# Substitutions in a minibinder against a histidine phosphatase family protein

The target is a histidine phosphatase family protein from Alphaproteobacteria.

Target sequence: MDQNSALKMPISLVFLRHARTSWNSAGLTMGQSDIPLSDIGKTEADLAATALQEYPIDMIVCSPLTRCLMTIAPFRATGDHEFVLEPKLAERAWGIYEGVAKSQRGVEKDPKRGETEDDFRCRVTEALSTLPIERNILLVSHSGVFREVCNLGYIPSLAHAKLPHAIPVVLSCAAANVGNVGCTNSN

Starting minibinder sequence: MSEEELRRIAEEIFLKFRPAMKKELKRIPPSDFEIMKQRALLRAEYPIAKQVADEGDQKLALKFFEEFVDRLIDAYIASGGDGDNW

Folding the sequences together gives this model.
């Protein structure tokens, strides 16, 4: 019955931004450049594993980028969670700006040799539309993806100008219909 | 909830994070200790809210948690970071 209706998205999710890398400390744009965690980031991953024990999590849906895999590895070692790699949760490809200081990025909407904002938004929306709505889902991903999830109508339990690294954030829909809209017109 | 019960909840949660916080203190410069503490407080919010319904009590439990973290930092500084006896 529900599979014959419009696409639905989970009303609640737990989101985990990857732990720190050396490029975060340097203020550099990573995009899809596959930068591993720093030593501080590895400790943050251990802390995230402890924090995540308090959340009801059945299923982990993780960006394939190394920093996300390294961030979630300590938590995965504590139990048998269903684990899914989801390429659509990778960070926005920033093309020519990867390795460039965020302060030195140009103002253009779409970076050369990167992803357009529209393509990025579309693939994030698609990733969310495929999630099993009845499961307790942890998304392990990036700040750009977090912004797009919030743009779909999810409200974070933590109000931040900046999403903290490796701290679980509960995302909730304000309205039951948010997940149905936009997704059916993703082209 | 009684103050004693809120302190017990805060201690229980603190003890879960203590091993990783000890490891973090050894890896970061003293100038980052306040940042580490603020992140620990953020991590404790959900576990506290799960056990404590009243928002006023949640704030008090979080204050007790902060006191445990402060004691850990103070013990680290006093020990000079030597071994694991702090």
């Amino acid at each position: 019955m529900d599979q014959n209706s419009a696409l639905k998205m989970p009303i609640s999710l737990v989101f985990l931004r990857h732990a720190r890398t050396s490029w975060n400390s340097a203020g550099l744009t990573m995009g899809q450049s596959d930068i591993p965690l720093s030593d501080i980031g590895k400790t943050e991953a251990d802390l995230a594993a402890t924090a995540l024990q308090e959340y009801p999590i059945d299923m982990i849906v993780c960006s394939p980028l190394t920093r996300c895999l390294m961030t979630i590895a300590p938590f995965r070692a504590t139990g048998d969670h269903e684990f899914v790699l989801e390429p659509k949760l990778a960070e926005r490809a920033w093309g020519i700006y990867e390795g460039v200081a965020k302060s030195q990025r140009g103002v253009e909407k779409d970076p050369k040799r990167g992803e357009t904002e529209d393509d990025f938004r579309c693939r994030v929306t698609e990733a969310l539309s495929t999630l099993p709505i009845e499961r307790n889902i942890l998304l392990v991903s990036h700040s750009g993806v977090f912004r797009e999830v919030c743009n779909l109508g999810y409200i974070p339990s933590l109000a931040h100008a900046k999403l903290p690294h490796a701290i679980p954030v509960v995302l909730s829909c304000a309205a039951a219909n948010v997940g149905n809209v936009g997704c059916t017109n993703s082209n | 909830m009684s103050e004693e019960e809120l302190r017990r909840i805060a201690e229980e949660i603190f003890l879960k994070f203590r091993p990783a916080m000890k490891k973090e203190l050894k890896r970061i410069p003293p100038s980052d200790f306040e940042i580490m503490k603020q992140r620990a407080l953020l991590r404790a919010e959900y576990p506290i809210a799960k056990q404590v319904a009243d928002e006023g009590d949640q704030k008090l439990a979080l204050k007790f948690f902060e006191e445990f973290v402060d004691r850990l930092i103070d013990a680290y500084i006093a020990s000079g970071g030597d071994g694991d006896n702090w």

All structures and binding effects described here are model predictions, not experimental measurements.

## Trial 1: K16Y

The starting design serves as the first reference. In its helix 1, K16 forms a salt bridge with target E54, and this trial replaces it with tyrosine. Predicted affinity falls sharply. The variant cannot be placed reliably on the target, so its contacts are unknown, but losing the charge pair is a plausible cause. K16 stays.

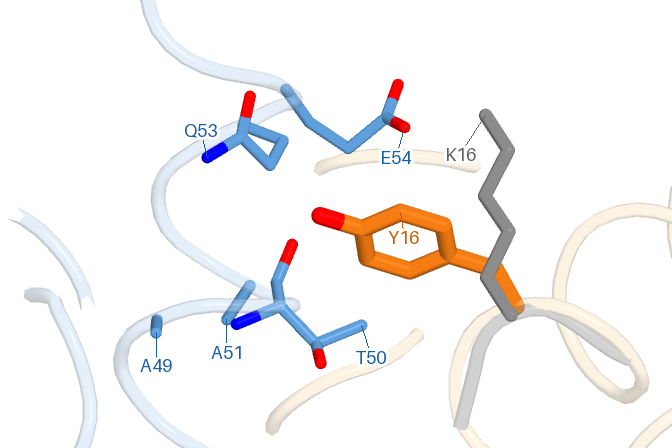
K16Y overlaid on the reference pose near target T50, A51 and E54, with the old side chain in gray, the new one in orange and target residues in blue. Dashes in these pictures mark polar contacts in a single prediction; the text follows the consensus of the predictions, so the two can differ.

## Trial 2: L42S

Binder L42, in helix 2, rests against target H160 and I167. Substituting serine is predicted to impair binding severely, and the reference is unchanged. No dependable binding arrangement emerges. Serine may be too short to cover the surface that leucine reaches.

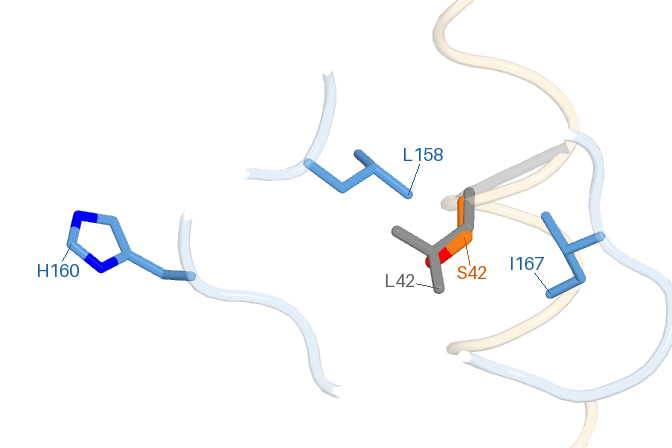
Binder substitution L42S beside target L158, H160 and I167.

## Trial 3: K50M

Methionine replaces K50 in binder helix 2, a lysine that both forms a salt bridge with target E54 and hydrogen bonds to its backbone. The result is a large predicted loss, so K50 remains. The variant's position on the target is uncertain. Methionine has a similar reach but no charged amino group, which suggests that the polar interactions matter here.

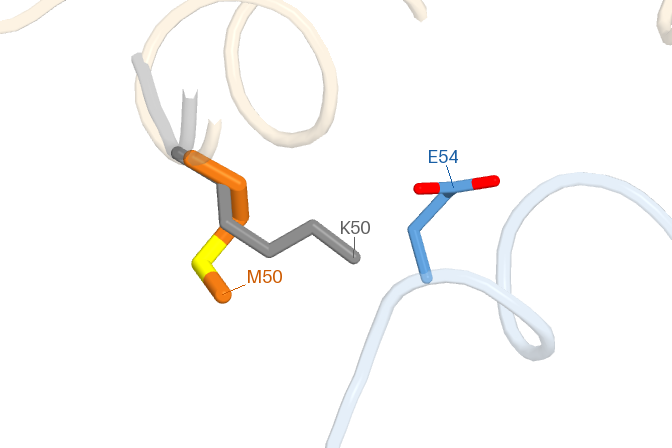
K50M superimposed on the reference pose, next to target E54.

## Trial 4: R43L

R43, in binder helix 2, lies against target L47 and I167 and is changed to leucine. The modelled interaction gets much stronger, and this variant becomes the reference.

Leucine keeps both contacts and adds target A51. All three partners are nonpolar, so a compact hydrocarbon side chain probably suits them better than a charged one that is costly to bury. Elsewhere, binder E24 gains a hydrogen bond to target T43 and comes up against the like-charged target D46. Binder A20, I28 and L42 lose touch with target L47, I40 and H160, respectively.

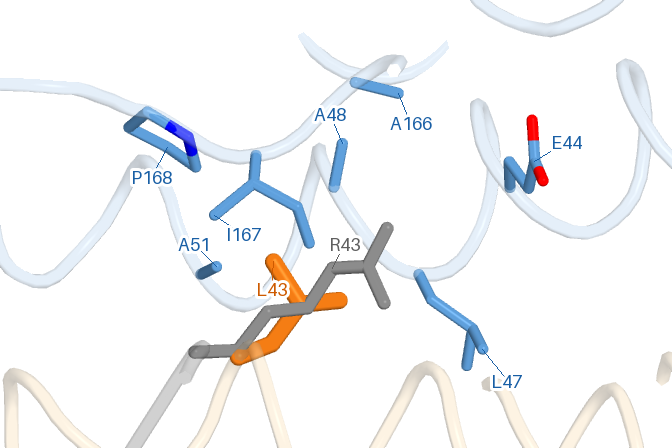
R43L among target residues including L47, A48, A51 and I167.

## Trial 5: F17L

This trial puts leucine in place of binder F17, which contacts target T50 and A51 from helix 1. The modelled interface deteriorates greatly, and the substitution is dropped. Leucine still meets T50 but no longer reaches A51, so the larger ring may be needed to fill this space. New contacts from binder L42 and E45 to target H160, and from binder Y46 to target V170, evidently do not compensate.

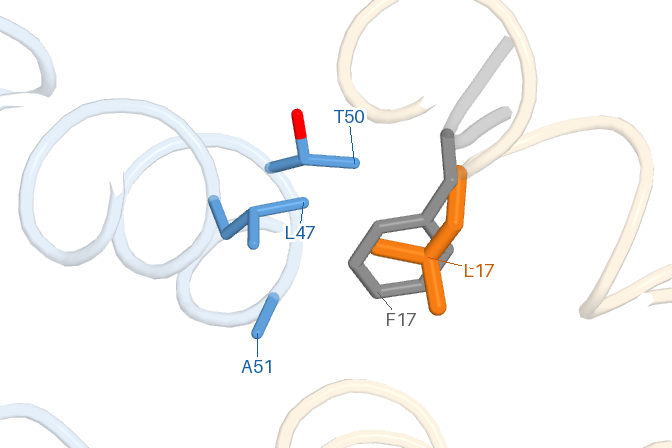
F17L facing target L47, T50 and A51.

## Trial 6: L42I

In the reference, binder L42 touches target I167. Exchanging it for its isomer isoleucine is predicted to impair binding, so the change is not kept. Isoleucine also touches I167, and the contacts do not explain the difference. Branching next to the backbone may fit this part of helix 2 less comfortably.

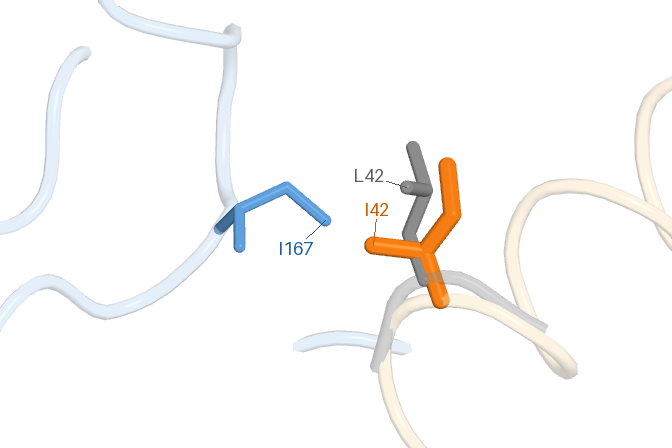
L42I alongside target I167.

## Trial 7: F17Y

Tyrosine adds a hydroxyl to binder F17, whose ring sits on target T50 and A51. Predicted affinity falls steeply, and phenylalanine is retained. The new ring has the same partners, so the contacts alone offer no explanation. One possibility is that the site has neither room nor a hydrogen bonding partner for the hydroxyl.

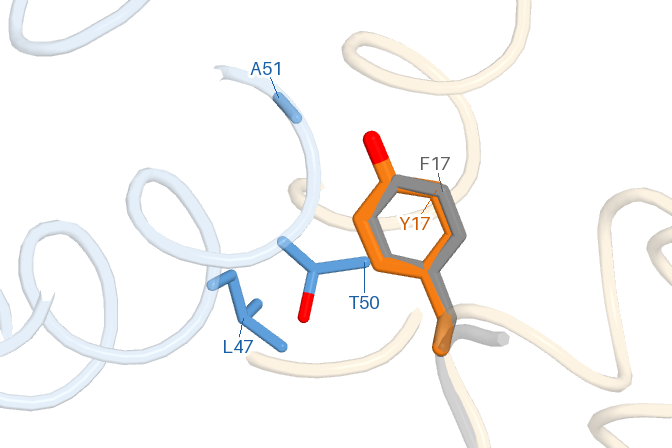
F17Y with target L47, T50 and A51.

## Trial 8: R39S

Serine replaces R39 in binder helix 2. The arginine forms a salt bridge with target E44, leans on E44 and I167, and hydrogen bonds to the backbone of target H165, while lying near the like-charged target R20. The substitution is predicted to improve binding and joins R43L in the reference.

Serine only grazes target E44, L47 and I167. Relief of the repulsion with R20, or of crowding by a long side chain, may outweigh the interactions given up.

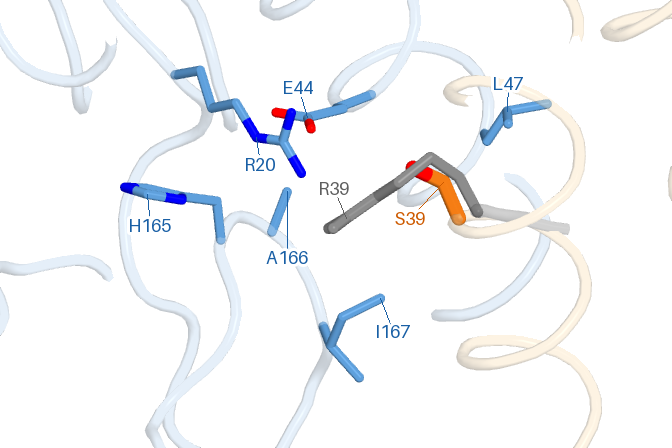
R39S near target R20, E44, H165 and I167.

## Trial 9: E24G

Binder E24, in helix 1, hydrogen bonds to target T43 and touches both T43 and the similarly charged target D46. With glycine in its place, the modelled interaction gets far weaker, and the reference keeps E24. The variant has no trustworthy placement on the target. The lost hydrogen bond or a more flexible helix could matter in this particular sequence, but the cause is unresolved.

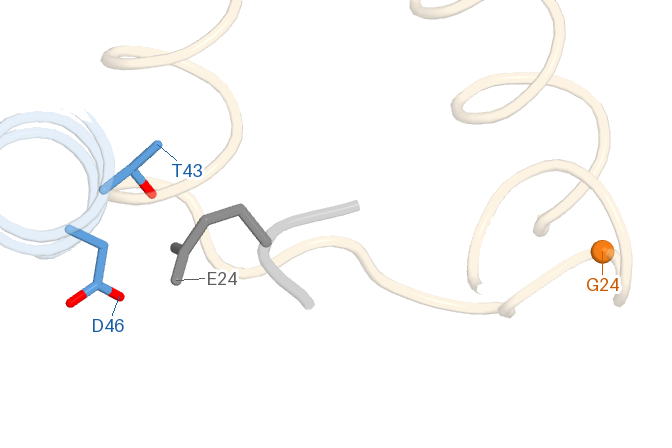
E24G laid over the reference pose, with target T43 and D46.

## Trial 10: E45F

E45, in binder helix 2, makes a hydrogen bond to target H160 and is changed to phenylalanine. A large predicted loss follows, leaving the reference as it is. The ring finds no consistent partner on the target, and binder R27 loses its salt bridge and backbone hydrogen bond with target D39. The substitution seems to remove a useful polar contact and disturb the fit farther away.

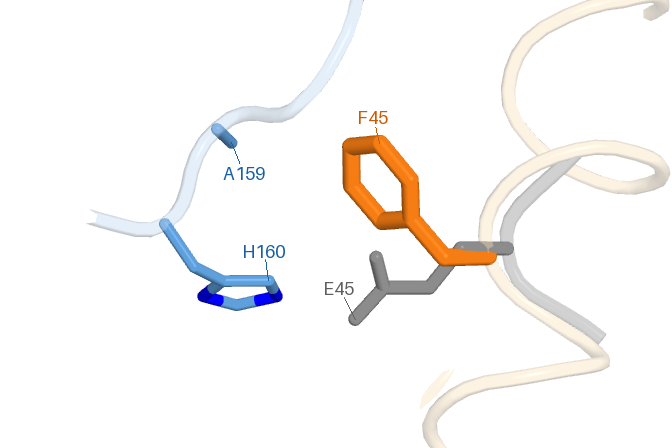
E45F beside target A159 and H160.

## Trial 11: E24R

Here arginine reverses the charge of binder E24, the hydrogen bond partner of target T43 and a neighbor of target D46. This is predicted to impair binding greatly and is not carried forward. Arginine could in principle pair with D46, but the modelled complex is too uncertain to show any such pairing. Its bulk may be hard to accommodate so close to the target helix.

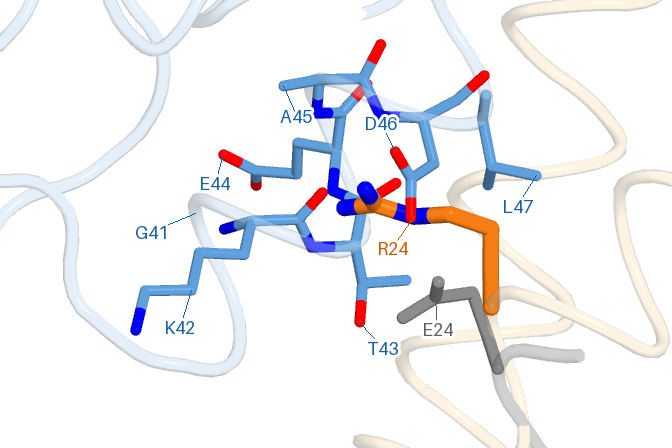
E24R overlaid on the reference pose, beside the target stretch from G41 to L47.

## Trial 12: M36R

Binder M36 reaches from helix 2 to target T43, and this trial makes it arginine. Predicted affinity falls by a wide margin, so methionine stays. With no reliable bound structure, there are no new contacts to interpret. A positive charge may be unwelcome where a neutral, flexible side chain has been sitting.

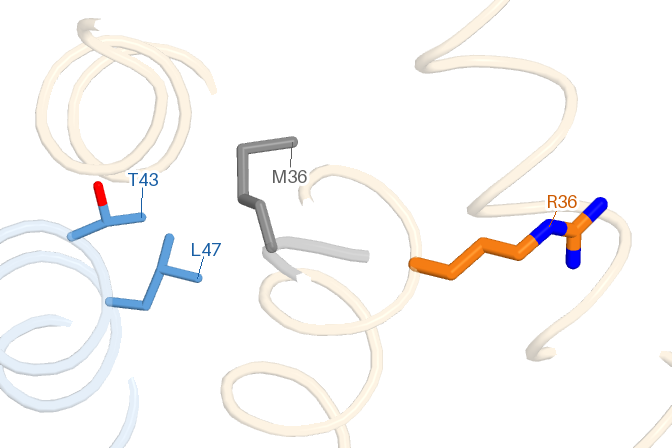
M36R placed on the reference pose, with target T43 and L47.

## Trial 13: K16H

Histidine takes the place of binder K16, the helix 1 salt bridge partner of target E54. The modelled interaction gets weaker, and the reference retains lysine. Histidine rests on target T50 and hydrogen bonds to its backbone, but the bridge to E54 is gone, as is the one between binder R27 and target D39. Histidine is mostly uncharged at neutral pH, so this result and K16Y both point to a need for positive charge.

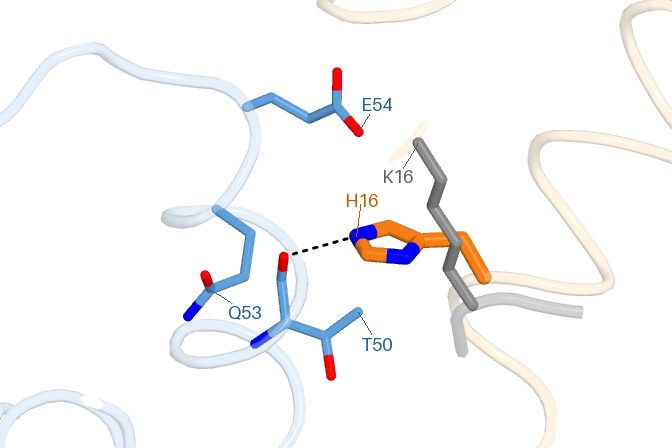
K16H near target T50, Q53 and E54.

## Trial 14: L42Q

Binder L42, which contacts target H160 and I167 in the current reference, is changed to glutamine. Predicted affinity rises, and the reference now carries R39S, L42Q and R43L.

Glutamine keeps only the I167 contact, so the contacts do not account for the gain. It is longer than serine and lacks isoleucine's branch next to the backbone. It may therefore reach I167 and sit well in the helix while leaving its polar tip in water.

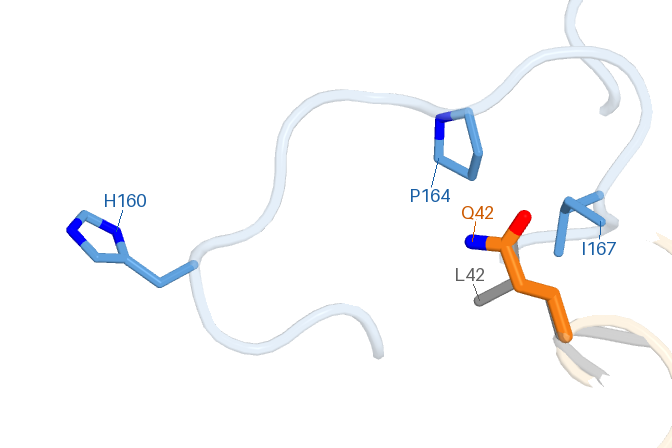
L42Q with target H160, P164 and I167.

## Trial 15: L43I

Binder L43 now nestles among target L47, A48, A51 and I167. When isoleucine replaces it, the modelled interface deteriorates severely, so leucine is kept. Isoleucine misses A48 while holding the other contacts. Binder D32 also parts from target I40, and binder Y46 from target E54. Since both isomers are hydrophobic, this patch appears to select for shape as well.

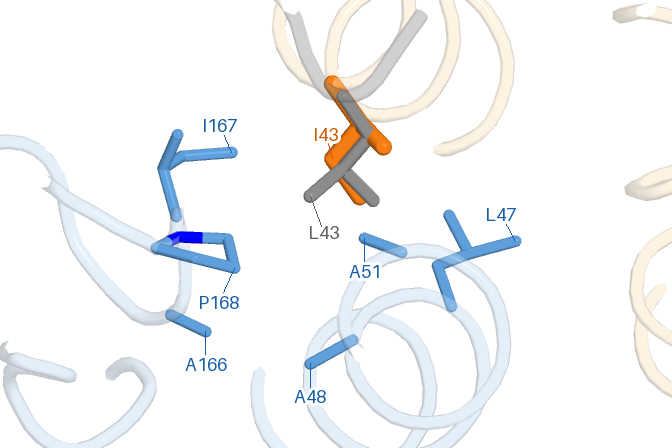
L43I surrounded by target L47, A48, A51 and I167.

## Trial 16: M36R

Arginine is again substituted for binder M36, which still touches target T43, this time in the reference containing Q42. The predicted loss is large, and M36 remains.

The arginine forms a salt bridge with target E44 but also comes close to target R20. Helix 1 contacts shift too: binder A20 meets target D46 and L47, while binder R27 loses its hydrogen bond to the backbone of target D39. As with binder R39, pairing with E44 may not repay the cost of approaching R20.

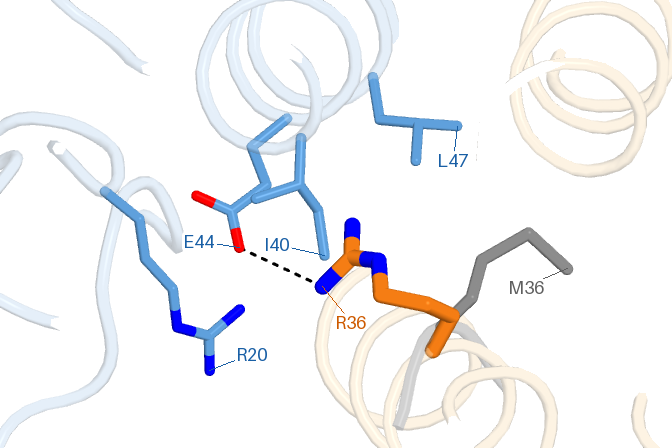
M36R with the reference binder overlaid on the variant's pose, near target R20, I40, E44 and L47.

## Trial 17: E24G

Glycine is again substituted for binder E24, now with Q42 present. The glutamate still hydrogen bonds to target T43 and lies against target D46. The modelled interface improves, and the variant becomes the reference.

Glycine merely brushes T43, and the like-charge pairing with D46 disappears. Binder A20 gains contact with target D46 and L47, while binder R27 rests against target D39 but loses its hydrogen bond to that backbone. Removing bulk and charge may let helix 1 settle closer. However, the same substitution gives a large predicted loss in trial 9, where the sequence differs only at binder position 42. The contacts do not explain this reversal, so the benefit should be treated as dependent on context.

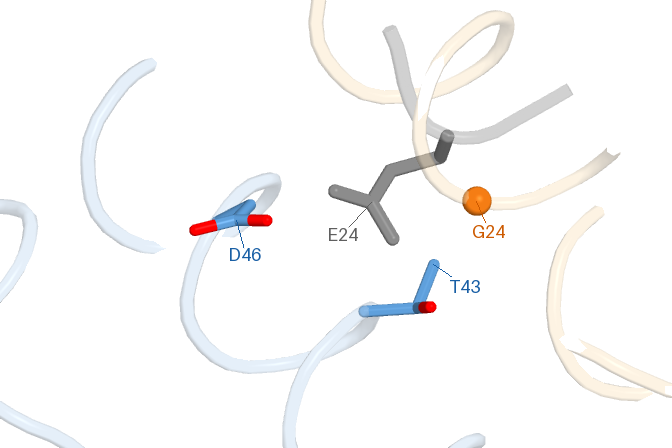
E24G opposite target T43 and D46.

## Trial 18: A40Y

A40, in binder helix 2, makes only glancing contact with target L47 and is enlarged to tyrosine. The modelled interaction gets much weaker, and alanine is retained. Tyrosine lies against L47, binder M36 gains contact with target I40, and binder S39 hydrogen bonds to target E44. Binder L43, however, loses target A48 and A51, suggesting that the ring wedges a more valuable contact apart.

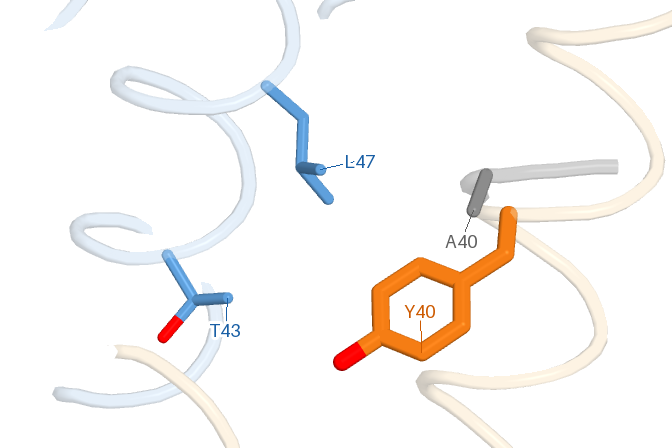
A40Y next to target T43 and L47.

## The design with E24G, R39S, L42Q and R43L

The best design overall is the reference from trial 17. It is predicted to bind far better than the starting design, and its interface is modelled with confidence.

Final sequence: MSEEELRRIAEEIFLKFRPAMKKGLKRIPPSDFEIMKQSALQLAEYPIAKQVADEGDQKLALKFFEEFVDRLIDAYIASGGDGDNW

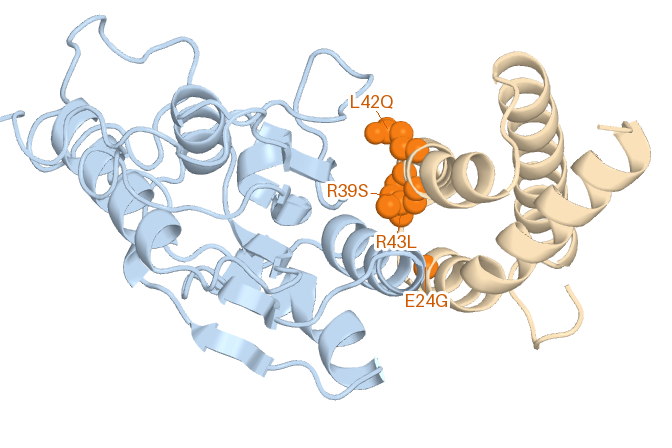
The whole final complex, with the target in pale blue, the binder in pale orange and the side chains that differ from the start as orange spheres.

## What this target wants from a binder

The predictions favor a closely fitted nonpolar center. Leucine at binder position 43 covers target L47, A48, A51 and I167, and phenylalanine at 17 covers target L47, T50 and A51. Even close relatives fare much worse at these positions, and neighboring binder position 40 does better with alanine than with a bulky tyrosine.

Around this center, the predictions favor lysines at binder positions 16 and 50 to pair with target E54, along with methionine at binder position 36, glutamine at 42 and glutamate at 45. Binder K23 and R27 also form salt bridges with target D46 in the final model, although no trial tests them.

The models disfavor arginine at binder positions 36 and 39, near target R20, even when it pairs with target E44, and serine is preferred at 39. Opposite target D46, arginine is disfavored at binder position 24, and glycine is favored there only in the design that also carries Q42.